# Mutating a minibinder against chorismate mutase

The target was chorismate mutase from Streptococcus sobrinus.

Target sequence: MSREGSLGLLVASRRCFPNKNSIIKQPFFKEEAMAQTLAEIRQEIDLLDQKMIRLLAERQKLVEAAGRLKPRQDAAAVAAPDRVAQIIRERRNQAAEVNLSPDLAEAVWRSMIEAFILLESKVNEQGES

Starting minibinder sequence: QLSNDQNYRAAAVAIEDPEFRRRLRRKARFFGFSDRLIDKFFRRARAAYRGEDPDAGVTPEEKREIKRMLYLFIVSLEPEEFRRKVRLAQ

Structure prediction before any mutation:
């Protein structure tokens, strides 16, 4: 839990008045949210990564299901290169809509899709006799 | 649907480009393939292209791993480029 309480003092924000902790003149701001520390930022990233891990686990279940359903004799059906290209285009467009770099989204999704294709192919090839 | 023999023949065409071959090896290493398996994949692809028996000296487990590299090859090209390699391998 971060301490707050506070409210106190220092930096680019706003709150003009609360306590005269500093007789210096200030005019602005504060203490609070104006200067996140590196440690606080890292903690928030770790929390986001926990959510992302749970989403990837759900994706894994779906990819395994797809691997069990696809034909075993056609690696292009499992790898699905046209579908991969479509996904990359769509994720780039979605990234732009929420101010995420499209190049970043493409790099992340391409690596992730390749990892999941290898998982899907393992499940597909292991189609237990 | 399609036979994987044609996919391996397309890989043989693609790996003649040394730059592509180096990129595919790096990607395969990233996903945990040993250089020994990667070299066996290259040999398997070339055997398909030449009409040679691909399975000499390859265990059933290695065959499955070589096929996993085939999937990686297929998604390592844009779809038009992959289809072009298939056509060139005819």
């Amino acid at each position: 839990m971060s301490r707050e309480g506070s409210l106190g003092l220092l930096v680019a924000s706003r709150r003009c008045f609360p306590n005269k902790n500093s007789i210096i003149k200030q005019p602005f701001f504060k203490e609070e949210a104006m200067a996140q520390t590196l440690a606080e930022i890292r903690q928030e990233i770790d929390l986001l990564d926990q959510k992302m891990i749970r989403l990837l686990a759900e994706r894994q279940k779906l990819v395994e299901a797809a691997g069990r359903l696809k034909p075993r004799q056609d690696a292009a059906a499992v790898a699905a290169p046209d579908r991969v290209a479509q996904i990359i285009r769509e994720r780039r467009n979605q990234a732009a809509e929420v101010n995420l770099s499209p190049d970043l989204a493409e790099a992340v999704w391409r690596s992730m899709i390749e990892a999941f294709i290898l998982l899907e192919s393992k499940v597909n090839e292991q189609g237990e006799s | 649907q399609l036979s994987n023999d044609q996919n391996y023949r397309a890989a043989a065409v693609a790996i003649e480009d040394p730059e592509f071959r180096r990129r595919l090896r790096r990607k395969a290493r990233f996903f945990g393939f040993s250089d020994r398996l990667i070299d066996k994949f290259f040999r398997r692809a070339r055997a398909a292209y030449r009409g040679e028996d691909p399975d000499a000296g390859v265990t059933p487990e290695e065959k499955r791993e070589i096929k996993r590299m085939l999937y990686l090859f297929i998604v390592s090209l844009e779809p038009e480029e992959f289809r072009r390699k298939v056509r060139l391998a005819q």

All structures and changes in binding were predicted by computer, and none was measured in the laboratory.

1. The binder mutation F30H, in helix 2, was predicted to be neutral, and the starting design remained the running best. The phenylalanine had only grazed target S111, and the histidine did the same. With so little of either ring against the target, the change in polarity probably had little to act on.

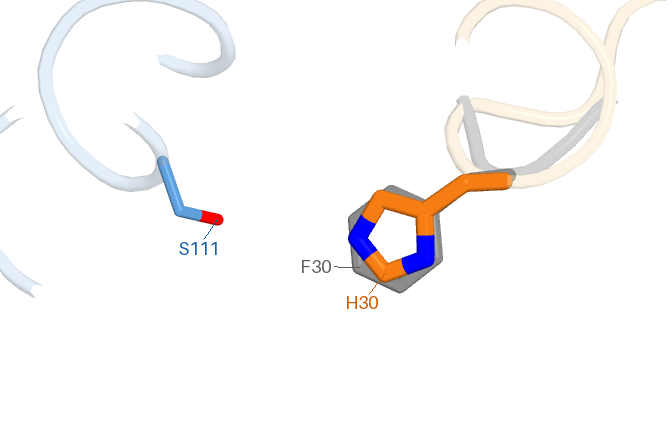
Close-up of F30H and target S111, with the old side chain in gray, the new one in orange and the target in blue. Here and below, any dashes link polar atoms that lie close in one sampled model; the discussion ignores those that don't recur across predictions.

2. N4S, in helix 1, left predicted binding essentially unchanged and was not kept. The asparagine had hydrogen-bonded to the backbone of target A75, whereas the shorter serine just reached target Q73. Binder L70 also lost its contact with target A75. The contacts did not explain why these losses were tolerated.

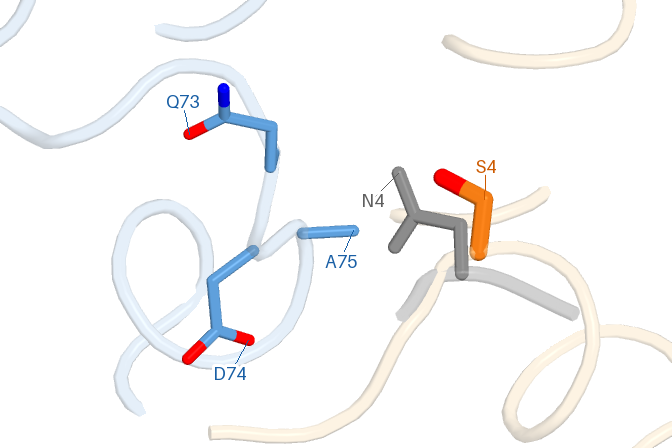
Close-up of N4S with target Q73, D74 and A75.

3. K67M, in helix 4, was predicted to be tolerated, but did not replace the running best. The lysine had formed a salt bridge with target E125 and a hydrogen bond to the backbone of target R72. Methionine, which is uncharged, only brushed target A75 and E125. Polar contacts must compete with water, so those of the lysine may have been worth little overall.

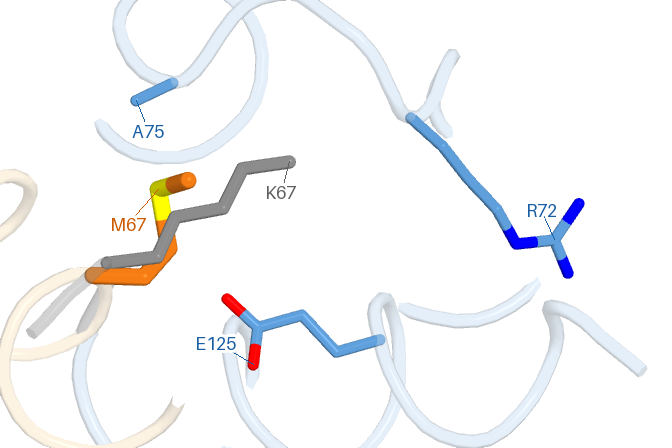
Close-up of K67M with target R72, A75 and E125.

4. Combining N4D in helix 1, I74M in helix 4 and E78W in a loop gave a far poorer predicted binder, which was discarded. Beforehand, binder N4 had bonded to the backbone of target A75, binder I74 had nestled against target A75, A76, A79 and P81, and binder E78 had lightly touched target R110. The new design could not be placed reliably on the target, and no single mutation could be blamed.

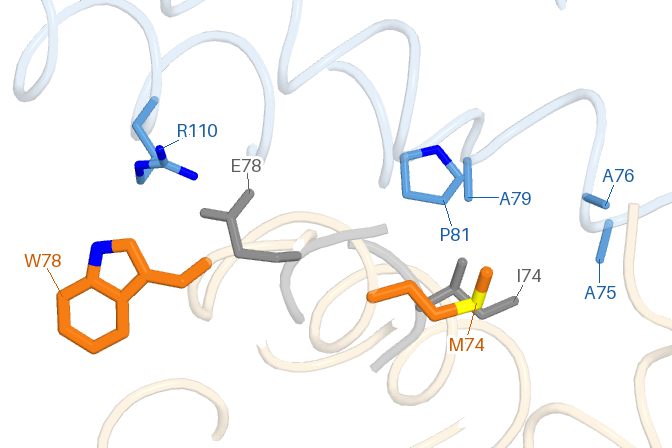
Close-up of I74M and E78W with target A75, A76, A79, P81 and R110.

5. R68I, in helix 4, reduced predicted binding and was dropped. The arginine had rested against target L118, while the isoleucine met target K122 instead. Binder F33 also lost touch with target L118, although binder V75 gained target V84. A short, branched side chain may have been less able than the long, flexible arginine to help cover the target's leucine.

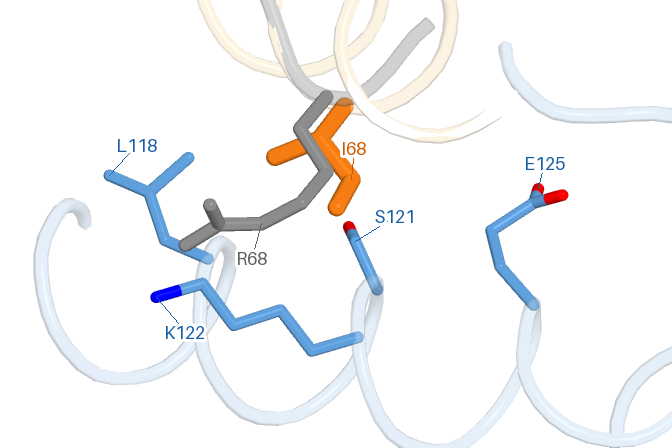
Close-up of R68I with target L118, S121, K122 and E125.

6. K27M, in helix 2, was predicted to be deleterious, so the lysine stayed. Both side chains lay against target E114, but only lysine formed a salt bridge with it. A new contact between binder S3 and target D74 did not make up the difference. Because methionine has roughly the shape of lysine without its charge, the result suggested that the charge mattered here, unlike at binder position 67.

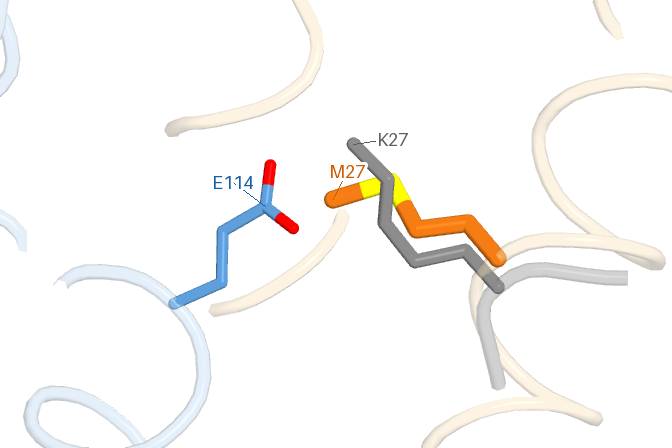
Close-up of K27M with target E114.

7. A design with K27Y in helix 2 and K67N and R68S in helix 4 was much less likely to bind, by the model, and was set aside. The original residues had supplied salt bridges to target E114 and E125 and a contact with target L118. No dependable arrangement of the new complex emerged. Removing three positive charges near the target's glutamates was a plausible cause, though the share of each mutation was unknown.

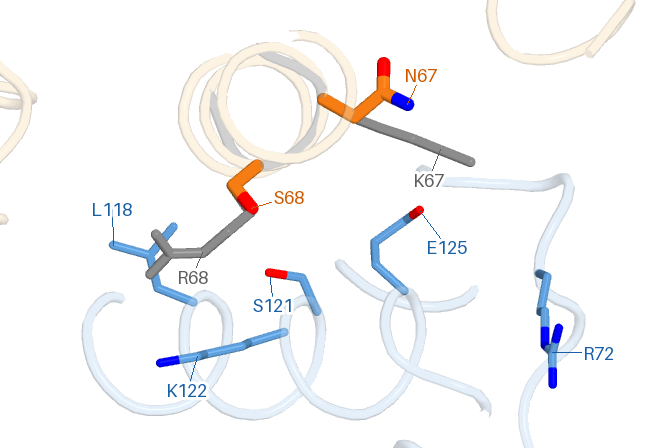
Close-up of R68S and K67N, laid onto the earlier design's pose, with target R72, L118, S121, K122 and E125.

8. Y71M, in helix 4, greatly improved predicted binding, and this design became the running best. The tyrosine had contacted target A75 and S121 and hydrogen-bonded to target E125. Methionine gave up that bond, kept the other contacts and added target V78, A79 and I117. Its flexible, nonpolar chain probably fitted this largely hydrophobic patch better than a rigid ring did. Nearby, binder R64 replaced binder K67 against target E125, while binder R68 gained a salt bridge to that glutamate and a contact with target K122.

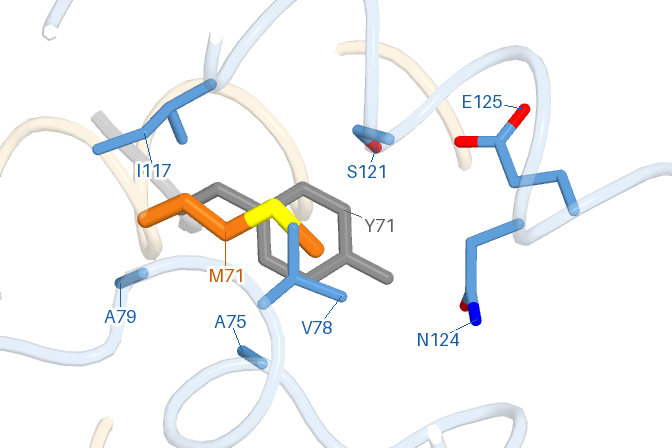
Close-up of Y71M with target A75, V78, A79, I117, S121, N124 and E125.

9. L70M, in helix 4, greatly reduced predicted binding and was not carried forward. The leucine had leaned on target A75, but the methionine found no lasting contact with the target, and binder V75 lost target P81. The compact, branched leucine may have helped seat the helix. A side chain that suited one position thus did not suit its neighbor.

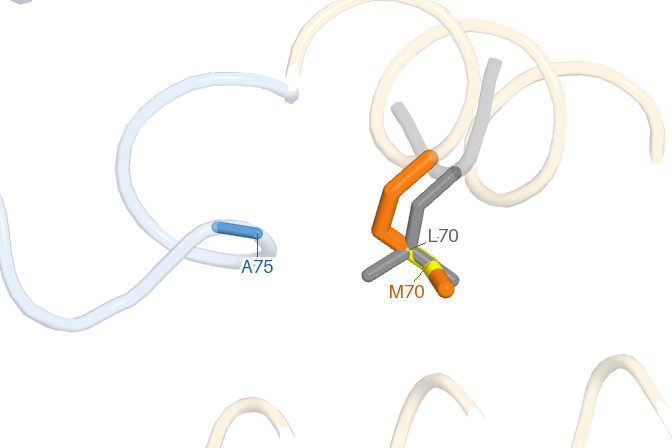
Close-up of L70M with target A75.

10. K67L, in helix 4, was predicted to be neutral, leaving the Y71M design as the running best. In that design the lysine only skimmed target Q73, A75 and E125. Leucine sat more closely against target Q73 and A75, and binder R64 gained a salt bridge to target E125. As with K67M, the contacts changed without a clear effect, suggesting that this position was permissive.

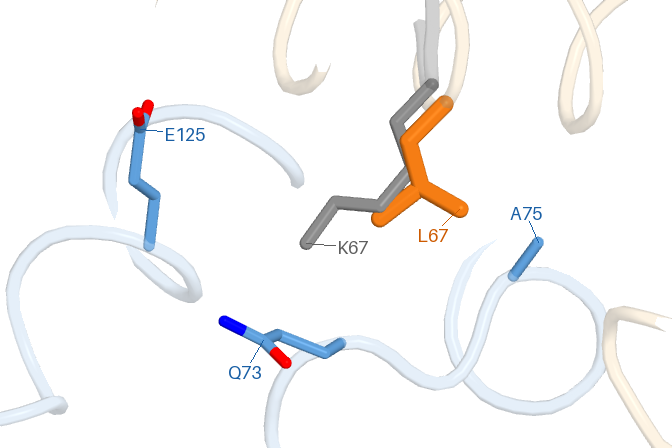
Close-up of K67L with target Q73, A75 and E125.

11. Together, Q1M at the N-terminus, M71Y in helix 4 and P79L in helix 5 were predicted to be highly damaging, and none was kept. The binder shifted on the target, and its first residue moved from the edge of target Q73 onto A76. Binder Y71 regained its hydrogen bond to target E125 but lacked the methionine's contacts with target A79 and I117. Binder residue 79 exchanged target P81, D82 and A85 for V84, I88, R110 and E114. Undoing Y71M probably contributed, but this design did not isolate it.

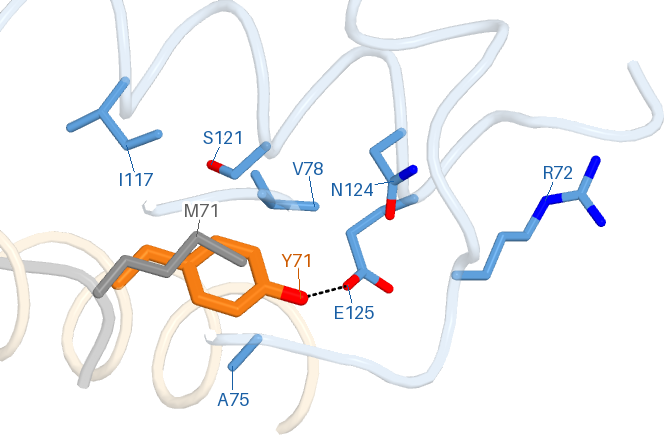
Close-up of M71Y with target R72, A75, V78, I117, S121, N124 and E125.

12. F31L in helix 2, with K67R and I74V in helix 4, produced a much poorer predicted binder that was also discarded. Binder L31 preserved the contacts with target E114, A115 and L118. Binder R67 went beyond the lysine's faint contacts, forming hydrogen bonds to target S121, N124 and the R72 backbone, and a salt bridge to target E125. However, the smaller binder V74 no longer reached target A75, binder M71 lost target A79, and binder R68 came near the like charge of target K122. Looser packing and repulsion may have outweighed the new polar bonds.

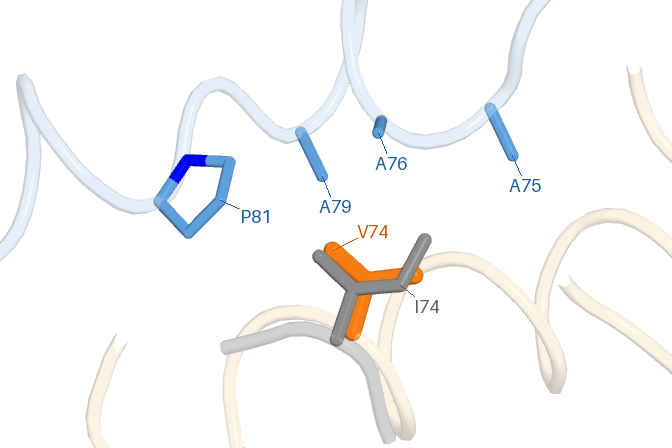
Close-up of I74V with target A75, A76, A79 and P81.

13. R68K, in helix 4, was predicted to be beneficial and joined Y71M in the running best. The arginine had lain along target S121 and K122 and formed a salt bridge with target E125. Lysine settled against target L118 instead, while binder K67 took up a salt bridge to the glutamate. Unlike the isoleucine tried earlier, lysine kept a long, positively charged side chain here, although the contacts did not clearly show why it surpassed arginine.

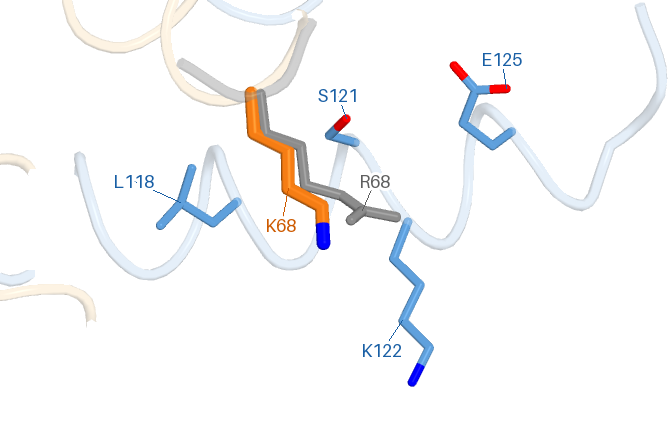
Close-up of R68K with target L118, S121, K122 and E125.

14. M71Y, made alone in helix 4, was predicted to be strongly deleterious, so methionine was retained. The tyrosine still met target A75, V78, I117 and S121, but not A79. Binder K68 and L72 both lost target L118, and binder V75 lost target P81. Gains elsewhere, including a hydrogen bond from binder N7 to target D74, did not compensate. This reversal supported the idea that methionine let the whole helix sit more snugly.

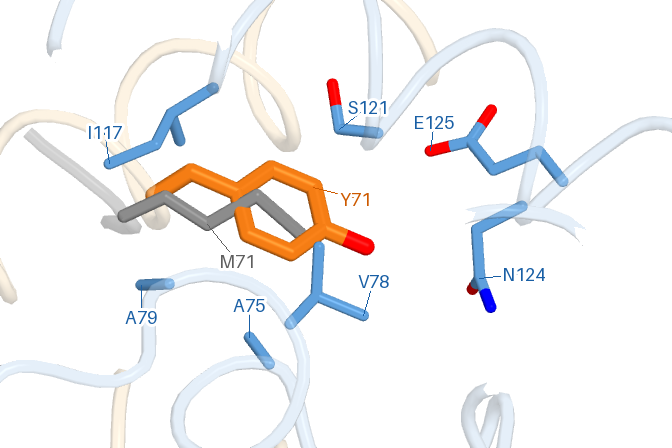
Close-up of M71Y with target A75, V78, A79, I117, S121, N124 and E125.

15. A28L and F31H in helix 2, with K68R in helix 4, were predicted to be advantageous, and all three entered the running best. Binder residue 28 made no stable target contact as either alanine or leucine. Binder H31 kept the phenylalanine's contacts with target E114, A115 and L118 and added a hydrogen bond to that glutamate. Binder R68 held target L118, as the lysine had, and added target K122 and a salt bridge to target E125. Binder V75 also gained target V84. A ring able to hydrogen-bond plausibly suited this partly charged surface, but the gain could not be assigned to any one mutation.

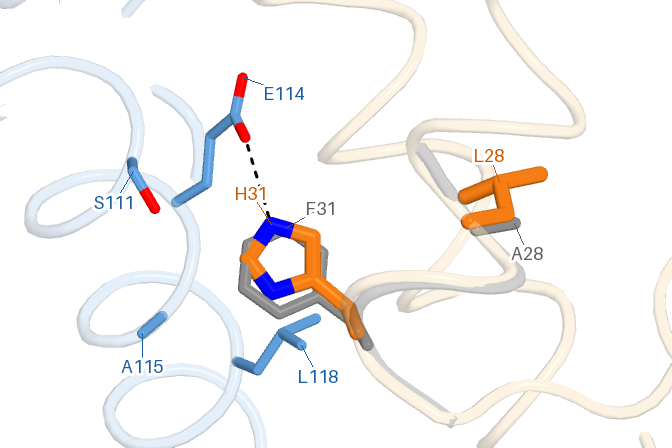
Close-up of F31H and A28L with target S111, E114, A115 and L118.

16. N4K, in helix 1, made the design less likely to bind, by the model, and was not adopted. The asparagine had hydrogen-bonded to the backbone of target Q73 and A75. Lysine made only glancing contact with target Q73, and binder L70 lost target A75. Serine had caused similar losses in the starting design without a penalty, so the cost may have come from the bulk or charge of lysine, or from the altered interface around it.

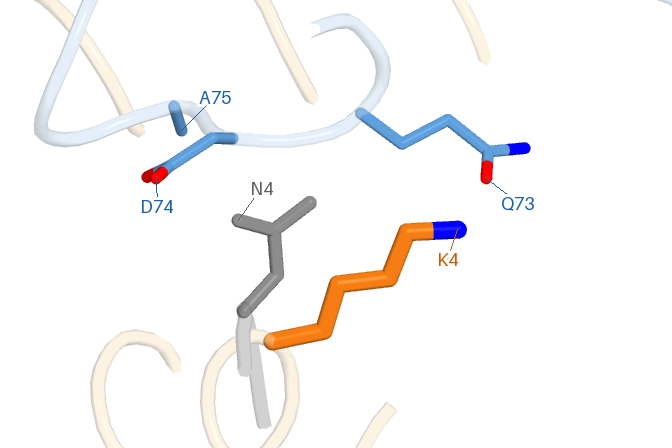
Close-up of N4K with target Q73, D74 and A75.

17. With R83H, in helix 5, predicted binding was reduced, and the running best stood. The arginine had formed a salt bridge with target D82, which the histidine scarcely reached. Being shorter and mostly uncharged at neutral pH, histidine was probably a poor partner for this aspartate.

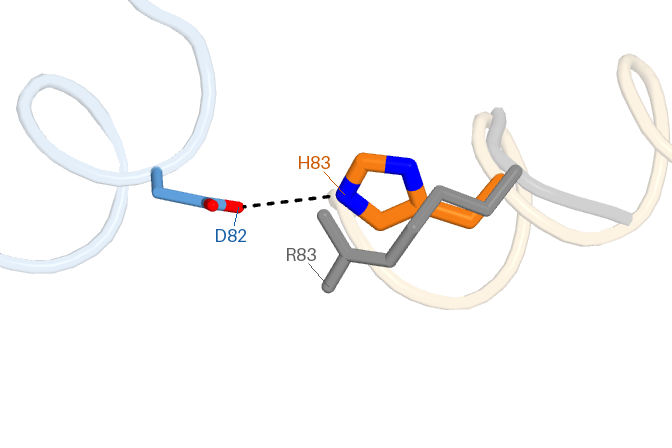
Close-up of R83H with target D82.

The best design overall was design 15, a far better predicted binder than the start, with a confidently modelled interface. It carried A28L, F31H and Y71M, since position 68 had returned to its original arginine.

Final sequence: QLSNDQNYRAAAVAIEDPEFRRRLRRKLRFHGFSDRLIDKFFRRARAAYRGEDPDAGVTPEEKREIKRMLMLFIVSLEPEEFRRKVRLAQ

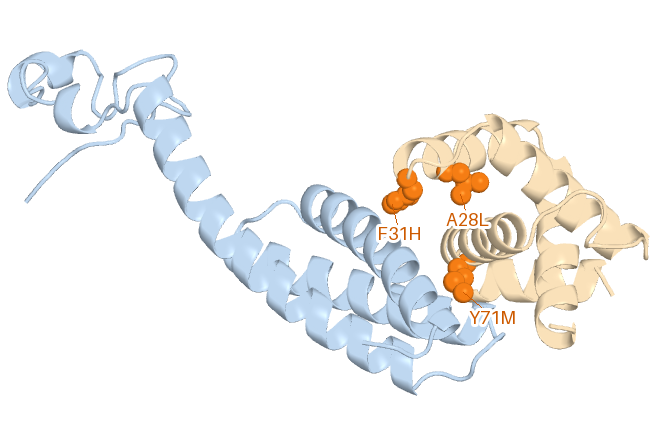
The whole final complex, with the target in pale blue, the binder in pale orange and the side chains that differ from the start as orange spheres.

The predictions favored a binder whose helix 4 laid closely fitting nonpolar side chains against target A75, V78, A79, P81 and I117. The clearest preferences were for flexible methionine over tyrosine at binder position 71, seen in both directions, and for leucine over methionine at position 70. Binder L72, I74 and V75 completed this face, although none was mutated alone.

Around that core, the predictions favored long, positive side chains facing the target's acidic residues, notably binder K27 at target E114 and binder R83 at target D82. Binder position 68, near target L118 and E125, was suited to lysine or arginine. The best design also paired binder N4 with the target backbone and binder H31 with target E114, though the histidine was only tried alongside other mutations. Binder positions 30 and 67 accepted the single mutations made there.

The changes to avoid, by these predictions, were tyrosine at binder position 71, methionine at 70, isoleucine at 68, lysine at 4, and loss of the salt bridges at 27 and 83. Designs that gained polar bonds while loosening the central nonpolar packing were also disfavored.